The target is nitroreductase.

Target sequence: MSGRSSGPPRVIVKATEPVARALAGRRWFPLWAVIHHRGRRSGTAYATPVALVPTVNPHEIVIGLPWGVQTNWAHNVIAAGGATLRWKGRDQPVVAPRIVEAAEAATLARPAFRPIVRRMPAAIVLERA

Starting minibinder sequence: ETIEVEEDDEGVILVTIDGVDEDGFDVSIKIWFFPDGTIVVAFSRTPDPDNDIQAIAVFRRLN

Structure prediction before any mutation:
Amino acid sequence: MSGRSSGPPRVIVKATEPVARALAGRRWFPLWAVIHHRGRRSGTAYATPVALVPTVNPHEIVIGLPWGVQTNWAHNVIAAGGATLRWKGRDQPVVAPRIVEAAEAATLARPAFRPIVRRMPAAIVLERA
Amino acid sequence: ETIEVEEDDEGVILVTIDGVDEDGFDVSIKIWFFPDGTIVVAFSRTPDPDNDIQAIAVFRRLN
Repeated sequence: MSGRSSGPPRVIVKATEPVARALAGRRWFPLWAVIHHRGRRSGTAYATPVALVPTVNPHEIVIGLPWGVQTNWAHNVIAAGGATLRWKGRDQPVVAPRIVEAAEAATLARPAFRPIVRRMPAAIVLERA
Repeated sequence: ETIEVEEDDEGVILVTIDGVDEDGFDVSIKIWFFPDGTIVVAFSRTPDPDNDIQAIAVFRRLN
């Protein structure tokens, strides 16, 4: 079997150059958090970077699912009935997970983020414990 | 490696780039270009069915 290439995958290289130029002069928003979950088959503990959607209600946590309802880490969270969310250096227990359609998720989002949320095929909604 | 480009009714352009990394795992990049200049980038790599390694970032134009 032919070995793997010695450099980054060509798709990543091709994507990073034009994206880096488009991103010049833009401010990055700190939507980044890490969700800790366990594989529902393996039991393995994982840590997955996720983007939090700023919400109107501070007790609601909304995370967009760019690849939709088949997102494995989201189903791990559903199976466990919750997770620990690390955000801004703090661990936040979150409970009552549910996968929702884009329209519902957008109603929970702060107005400036609704156009982004509407483009996600799905979202997972959780509550701060 | 495939590249798909879509535009919706509101002028949002979605670029989807799919490929396979050097370890044989599926990777995908999605880039949304919003008319207001916002760019959203999402990355996914799926090494096994229990795990999706994902990242997403939102970039807005500086005022």

Every structure and binding outcome here is a prediction from a modelled interface, not a measurement.

## Round 1

What does F33I do in the binder's third strand? It is predicted to be neutral, and the starting design remains the current lead. Binder F33 only grazes target A22, and isoleucine makes no lasting contact, so the ring seems to contribute little to the interface.

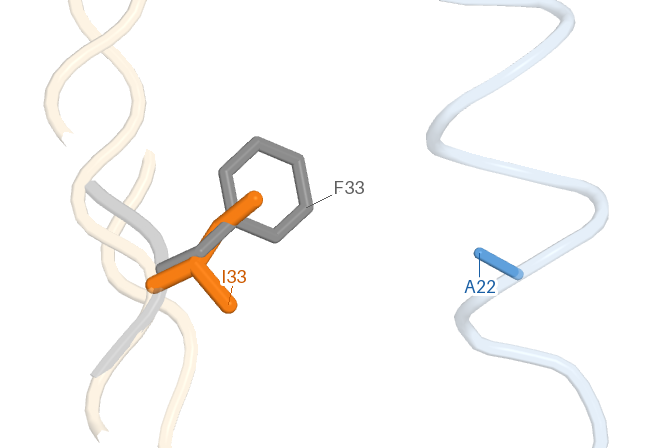
F33I beside target A22, with the old side chain in gray, the new one in orange and the target in blue. Each close-up shows one of several predicted models, with close polar atoms joined by dashes; a bond that most other predictions lack is treated as absent in the text.

## Round 2

How does V12A/K30S/F34Y/S44V fare? Predicted affinity falls sharply, and the set is dropped. In the lead's strands, V12 rests on target R119, K30 on P66 and W67, F34 on P115, I116 and R119, and S44 on W67. The variant cannot be placed reliably, so its contacts are unknown. Shortening V12 and K30 may remove useful packing, but no single replacement can be blamed.

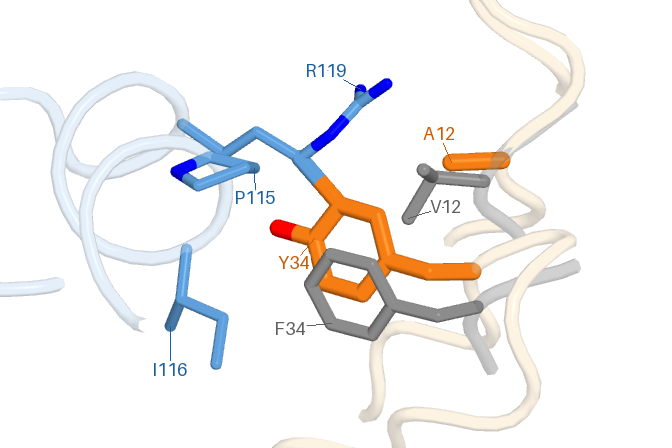
F34Y and V12A with target P115, I116 and R119.

## Round 3

What follows from E1L/A42S/A55G/R61V? The combination is predicted to be deleterious, and the lead stays. The binder's terminal E1 hydrogen-bonds to the backbone of target V11, while in the strands A42 meets target P66 and W67, and A55 meets target W32. No dependable model of the new complex emerges. Any relief from removing binder R61's positive charge near target R26 is apparently outweighed.

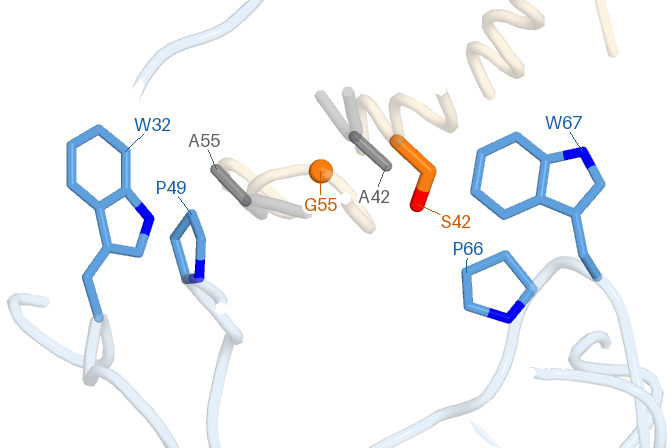
A42S and A55G with target W32, P49, P66 and W67.

## Round 4

Does E22Y/F34I/G37A/D50T change the prediction? Yes, predicted affinity falls steeply, so nothing is kept. The lead's loop residue D50 forms a salt bridge with target R41 and hydrogen bonds with S42 and N76. Threonine lacks its charge, a plausible cost. However, binder F34's packing and G37's backbone bond to target R26 are also at stake, and the variant's placement is too uncertain to separate these effects.

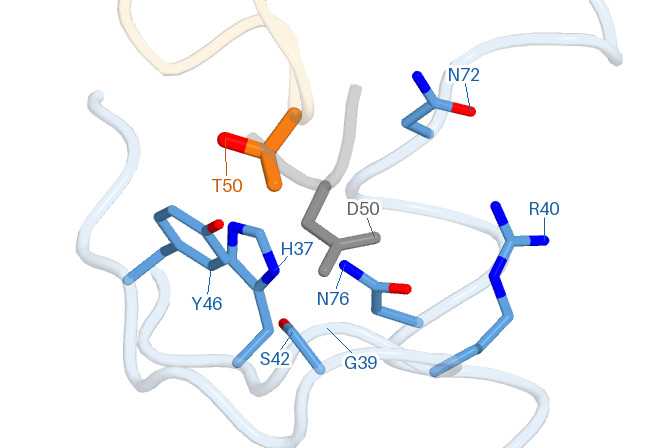
D50T among target G39, R40, S42, Y46 and N76.

## Round 5

What happens with E22R/S28P/F34N/I39D? Predicted affinity falls, and the lead is unchanged. Binder F34 and fourth-strand I39 cover largely nonpolar target surfaces, around I116 and L23 respectively, where polar side chains would probably be costly to bury. Proline could also distort the third strand, where binder S28 hydrogen-bonds to target W67. Without a trustworthy model of the variant, both ideas remain inferences.

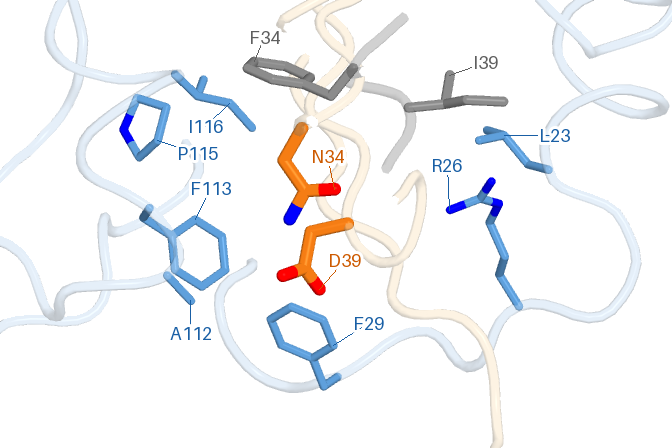
F34N and I39D with target L23, R26, P115 and I116.

## Round 6

How does the design respond to F34V/D52S/F59W/L62K? These replacements are predicted to be deleterious and are set aside. In the lead, loop residue D52 bonds to target N72 and W73, fifth-strand F59 nestles against L23, R26 and W28, and L62 lies along G25 to R27. The new contacts cannot be established. Serine may reach too little, or tryptophan may crowd its site.

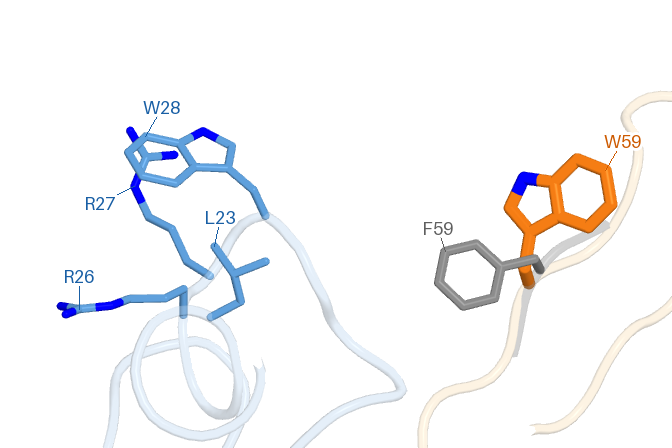
F59W with target L23, R26, R27 and W28.

## Round 7

What is the effect of E22A/F34L/G37N/Q54A? Predicted affinity falls, leaving the starting design in the lead. Binder Q54, in the fifth strand, lies against target W67 and hydrogen-bonds to W73, a bond alanine's side chain cannot make. The variant's position on the target is unresolved. Every set replacing binder F34 has lost ground so far, though none isolates it.

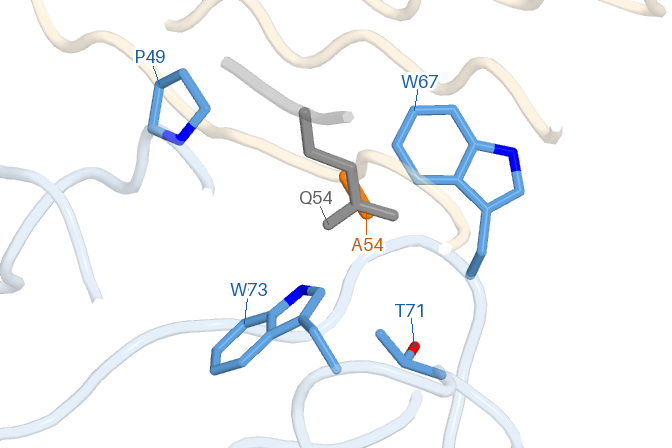
Q54A with target P49, W67, T71 and W73.

## Round 8

Where does S44R/P49D take the design? Predicted affinity rises, and this variant becomes the current lead. Fourth-strand R44 keeps serine's contact with target W67 and reaches the backbone of Q70. In the binder's loop, D49 trades proline's backbone bond to target N72 for one to R40, and lies against R41.

Its neighbours adjust: binder D48 and N51 now bond to target N72, and binder D50 gains a bond to Y46 while losing its salt bridge with R41. Binder Q54 also leaves target W67. Longer reach at 44 and an acid near the target's arginines could both help.

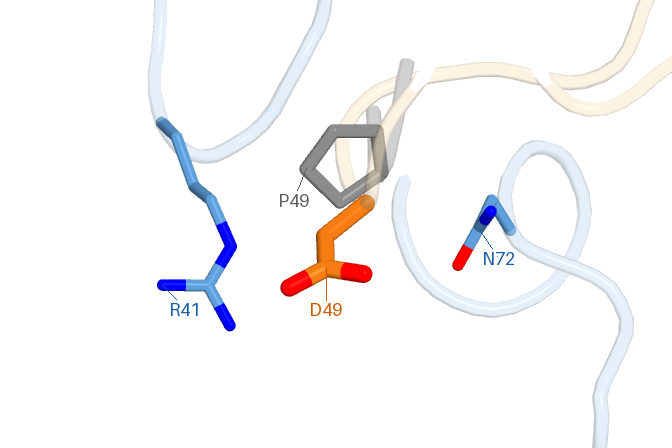
P49D with target R41 and N72.

## Round 9

What does K30R do in the third strand? It is predicted to be beneficial and is carried forward. Lysine rests against target P66 and W67, whereas arginine stays on W67 and hydrogen-bonds to the P66 backbone. Its flat, donor-rich tip probably suits an aromatic ring beside an exposed carbonyl. Elsewhere, binder T38 gains contact with target I116, while binder W32 stops packing against R119.

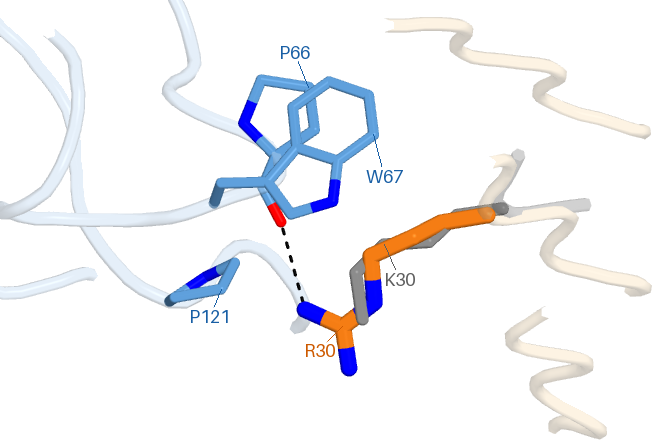
K30R with target P66, W67 and P121.

## Round 10

How does I31L/D49Y compare with the current lead? Predicted affinity falls, and neither replacement is kept. Third-strand L31 touches target V19 just as isoleucine does. The larger change is in the loop: binder D49 by now has a salt bridge with target R41 as well as its bond to R40, whereas tyrosine only skims R40 and N72. Binder D48 also loses its bond to N72, making the loop the likelier cause.

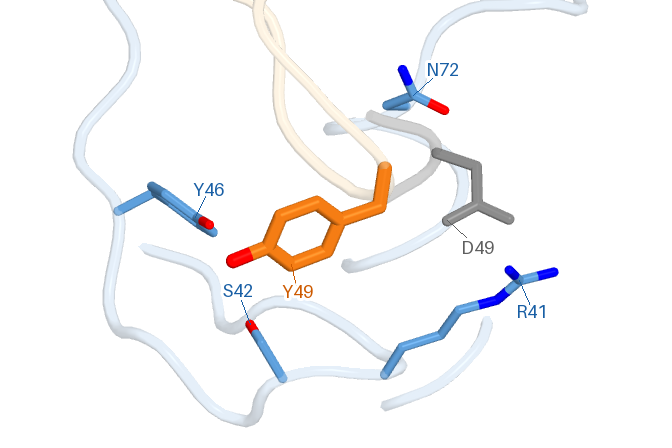
D49Y with target R41, S42, Y46 and N72.

## Round 11

What comes of the loop replacement E22Q? Predicted affinity is essentially unchanged, so the lead stands. Binder E22 only brushes target G7, and glutamine finds no stable partner. Some packing against target I12 and A15 disappears elsewhere, at no evident cost.

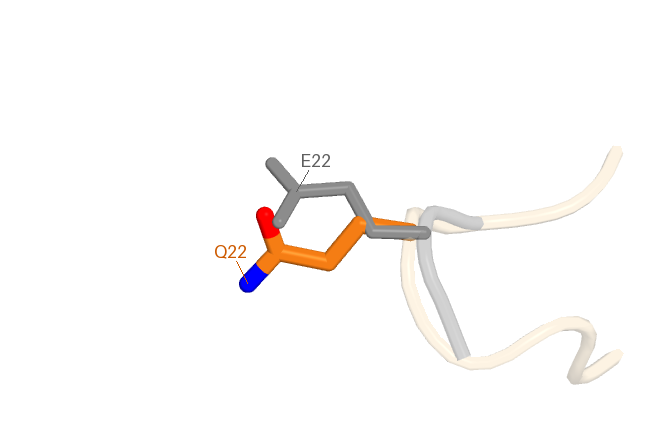
E22Q, with the old binder laid onto the new pose and no target residue near enough to draw.

## Round 12

How does F34H/I39M/R44K/Q54N fare? It is predicted to be strongly deleterious and is discarded. In the lead, Q54 touches target T48 and bonds to W73 and the P49 backbone, while R44 bonds to the backbone of target Q70. Asparagine is shorter and lysine has a smaller charged tip, so even these conservative swaps may miss their partners. Packing at binder 34 and 39 could suffer too, but no reliable complex is available to tell.

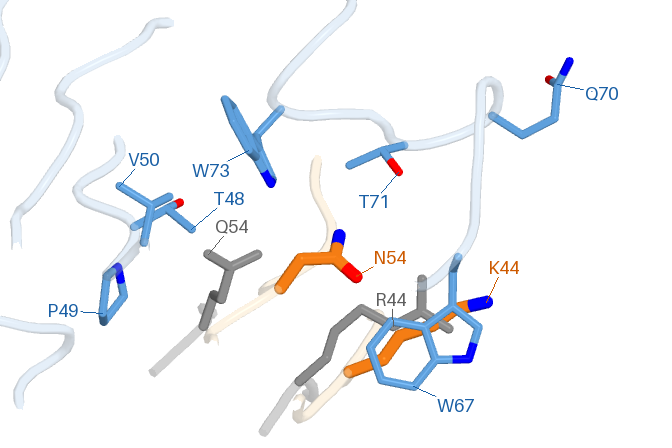
Q54N and R44K with target T48, P49, W67, Q70 and W73.

## Round 13

What does E22V do in the binder's loop? It is predicted to be neutral and is not adopted. Valine lacks even glutamate's faint contact with target G7, and binder F43 loses touch with target I12. Position 22 seems tolerant in this setting.

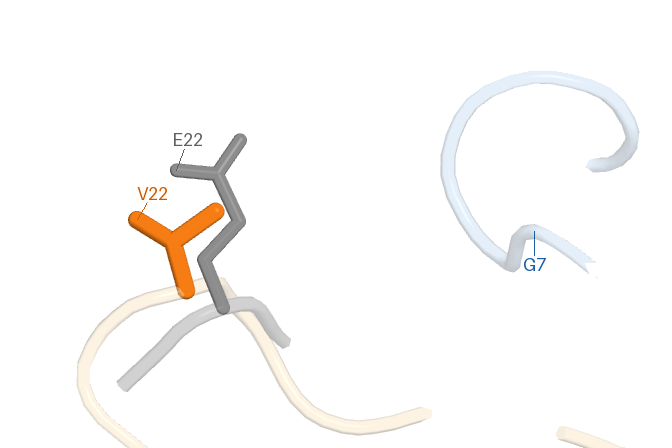
E22V near target G7.

## Round 14

What happens with L62W, in the binder's tail? Predicted affinity holds about level, and leucine stays. Both side chains lie against target R27, and W62 adds a backbone-to-backbone hydrogen bond with target G25. The contacts do not explain why that bond brings no clear gain.

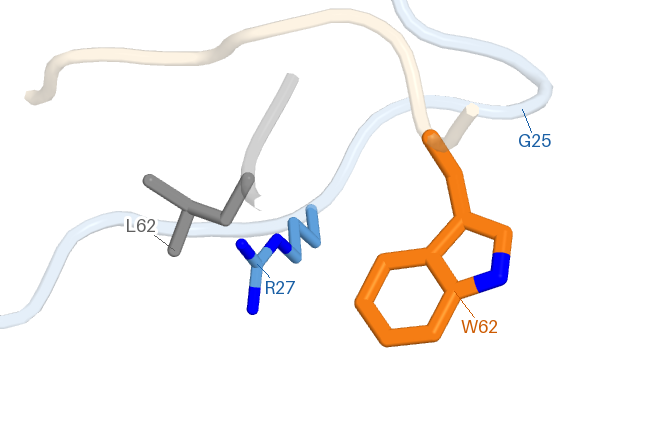
L62W with target G25 and R27, the old binder laid onto the new pose.

## Round 15

What follows from N51A/N63R? Predicted affinity falls sharply, and the lead is retained. Binder loop position 51 still touches target Y46 but loses its backbone bond to N72, and neighbouring D50 no longer packs against Y46. Terminal position 63 has no persistent contact either way. This suggests that alanine unsettles the loop, although the pair does not isolate it.

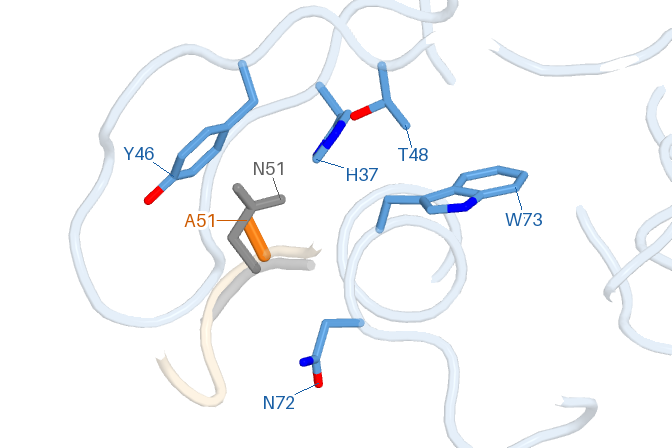
N51A with target H37, Y46, T48, N72 and W73.

## Round 16

How does the design respond to A42R/D50M/Q54M/R61E? The set is predicted to be highly deleterious and is dropped. Methionine cannot reproduce the side-chain hydrogen bonds from binder D50 to target S42 and Y46, or from binder Q54 to target W73. Arginine may also crowd alanine's place beside target P66 and W67. These are guesses from the lead, since the variant has no dependable placement.

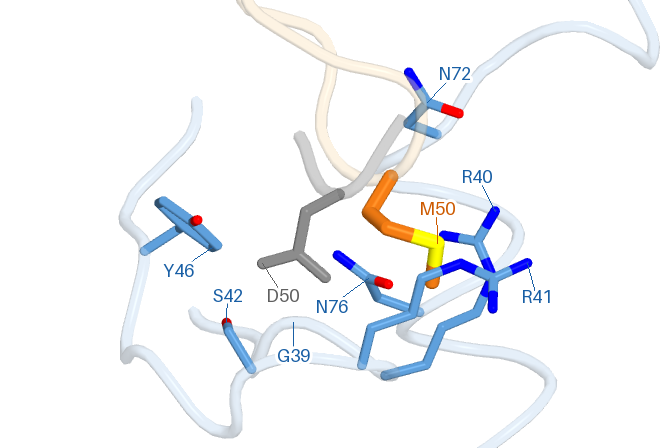
D50M with target G39 to S42, Y46, N72 and N76, the variant laid onto the earlier design's pose.

## Round 17

What is the effect of D21I/D50R? Predicted affinity falls a long way, so neither is kept. Second-strand D21 has only a glancing contact with target P9 to lose. Binder D50, however, bonds to target R40, R41, S42, Y46 and N76, whereas arginine merely grazes Y46. The binder shifts, and its S28 loses the bond to target W67. A bulky positive group probably fits poorly beside the target's arginines.

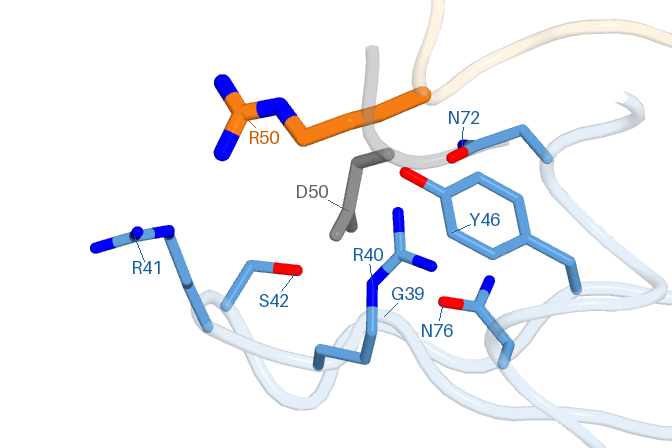
D50R with target G39 to S42, Y46, N72 and N76.

## Round 18

What does A42S do on its own? It is predicted to be deleterious, and alanine remains in the fourth strand. Serine keeps the packing against target P66 and W67 and adds a hydrogen bond to W67, so the contacts alone do not explain the loss. Burying a hydroxyl may cost more than the bond repays.

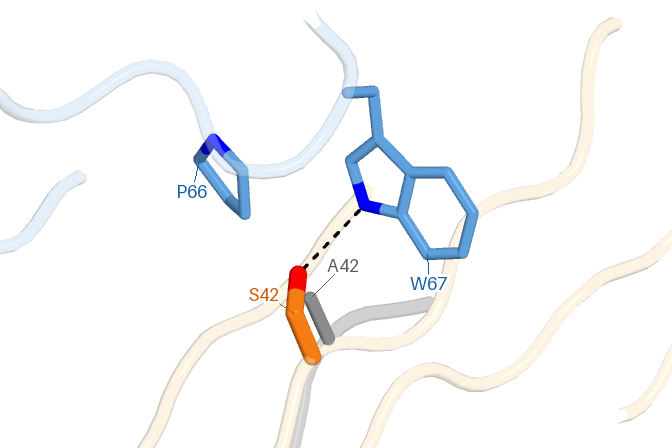
A42S with target P66 and W67.

## Round 19

Where does E22Q/D48N/D50E/N51H take the design? Predicted affinity rises, and these loop replacements enter the current lead. Binder E50 keeps the negative charge and most of aspartate's bonds, though not the one to target Y46. It adds packing against target R41 and S42 and a bond to the S42 backbone.

Binder N48 preserves the backbone bond to target N72, while H51 loses its own but stays against Y46, so that bond at 51 appears dispensable. Binder Q22 now touches target R4 and bonds to S5, although E22Q alone is predicted to be neutral. Glutamate's extra reach may help, but the credit belongs to the set.

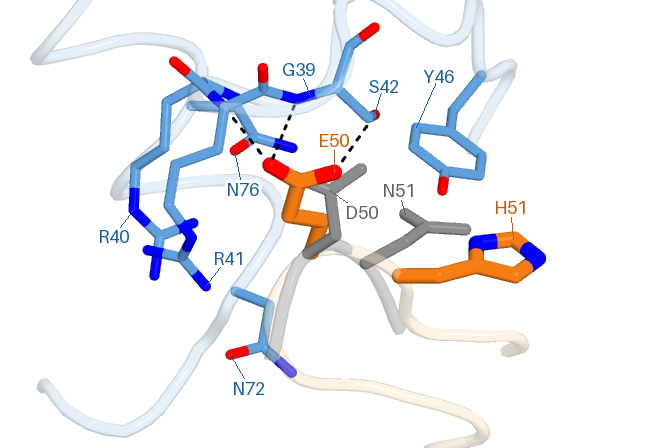
D50E and N51H with target G39 to S42, Y46, N72 and N76.

## What the predictions favor

The best design is that of round 19, carrying E22Q/K30R/S44R/D48N/P49D/D50E/N51H, with predicted affinity far above that of the start.

Final sequence: ETIEVEEDDEGVILVTIDGVDQDGFDVSIRIWFFPDGTIVVAFRRTPNDEHDIQAIAVFRRLN

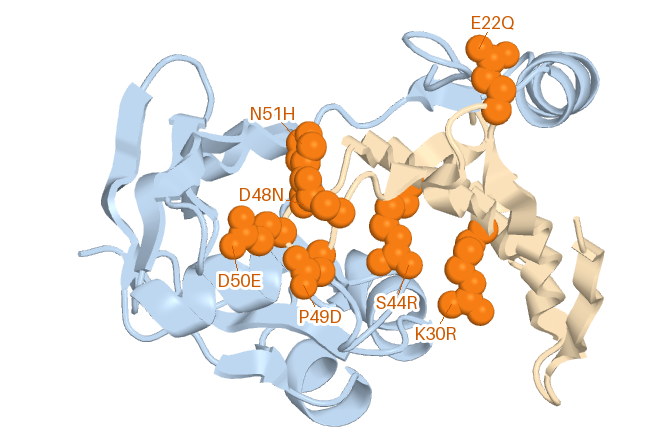
The final complex, with the target in pale blue, the binder in pale orange and side chains that differ from the start as orange spheres.

The predictions favor acidic residues at binder 49 and 50, facing the target's G39 to S42 loop, with asparagine or histidine at 51 against target Y46. Around target P66, W67 and Q70, they favor arginines at binder 30 and 44 that combine packing with bonds to the target's backbone, and a small nonpolar alanine at 42. Of these preferences, only those at 30 and 42 rest on single replacements.

The best models also retain hydrophobic binder F34 against target P115 and I116, and binder I39 and F59 against target L23 and R26. Polar binder D52 and Q54 bond around target W73. The evidence for these comes from combined replacements. Binder D8 and E10 pair with target R119, and the backbones of binder V58 and R60 pair with target F29 and R27, though these positions are never varied.

Binder positions 22, 33 and 62 tolerate the single replacements tried. The predictions argue against losing the acids at 49 and 50, trimming 51 to alanine, adding a hydroxyl at 42, or making 34 and 39 polar.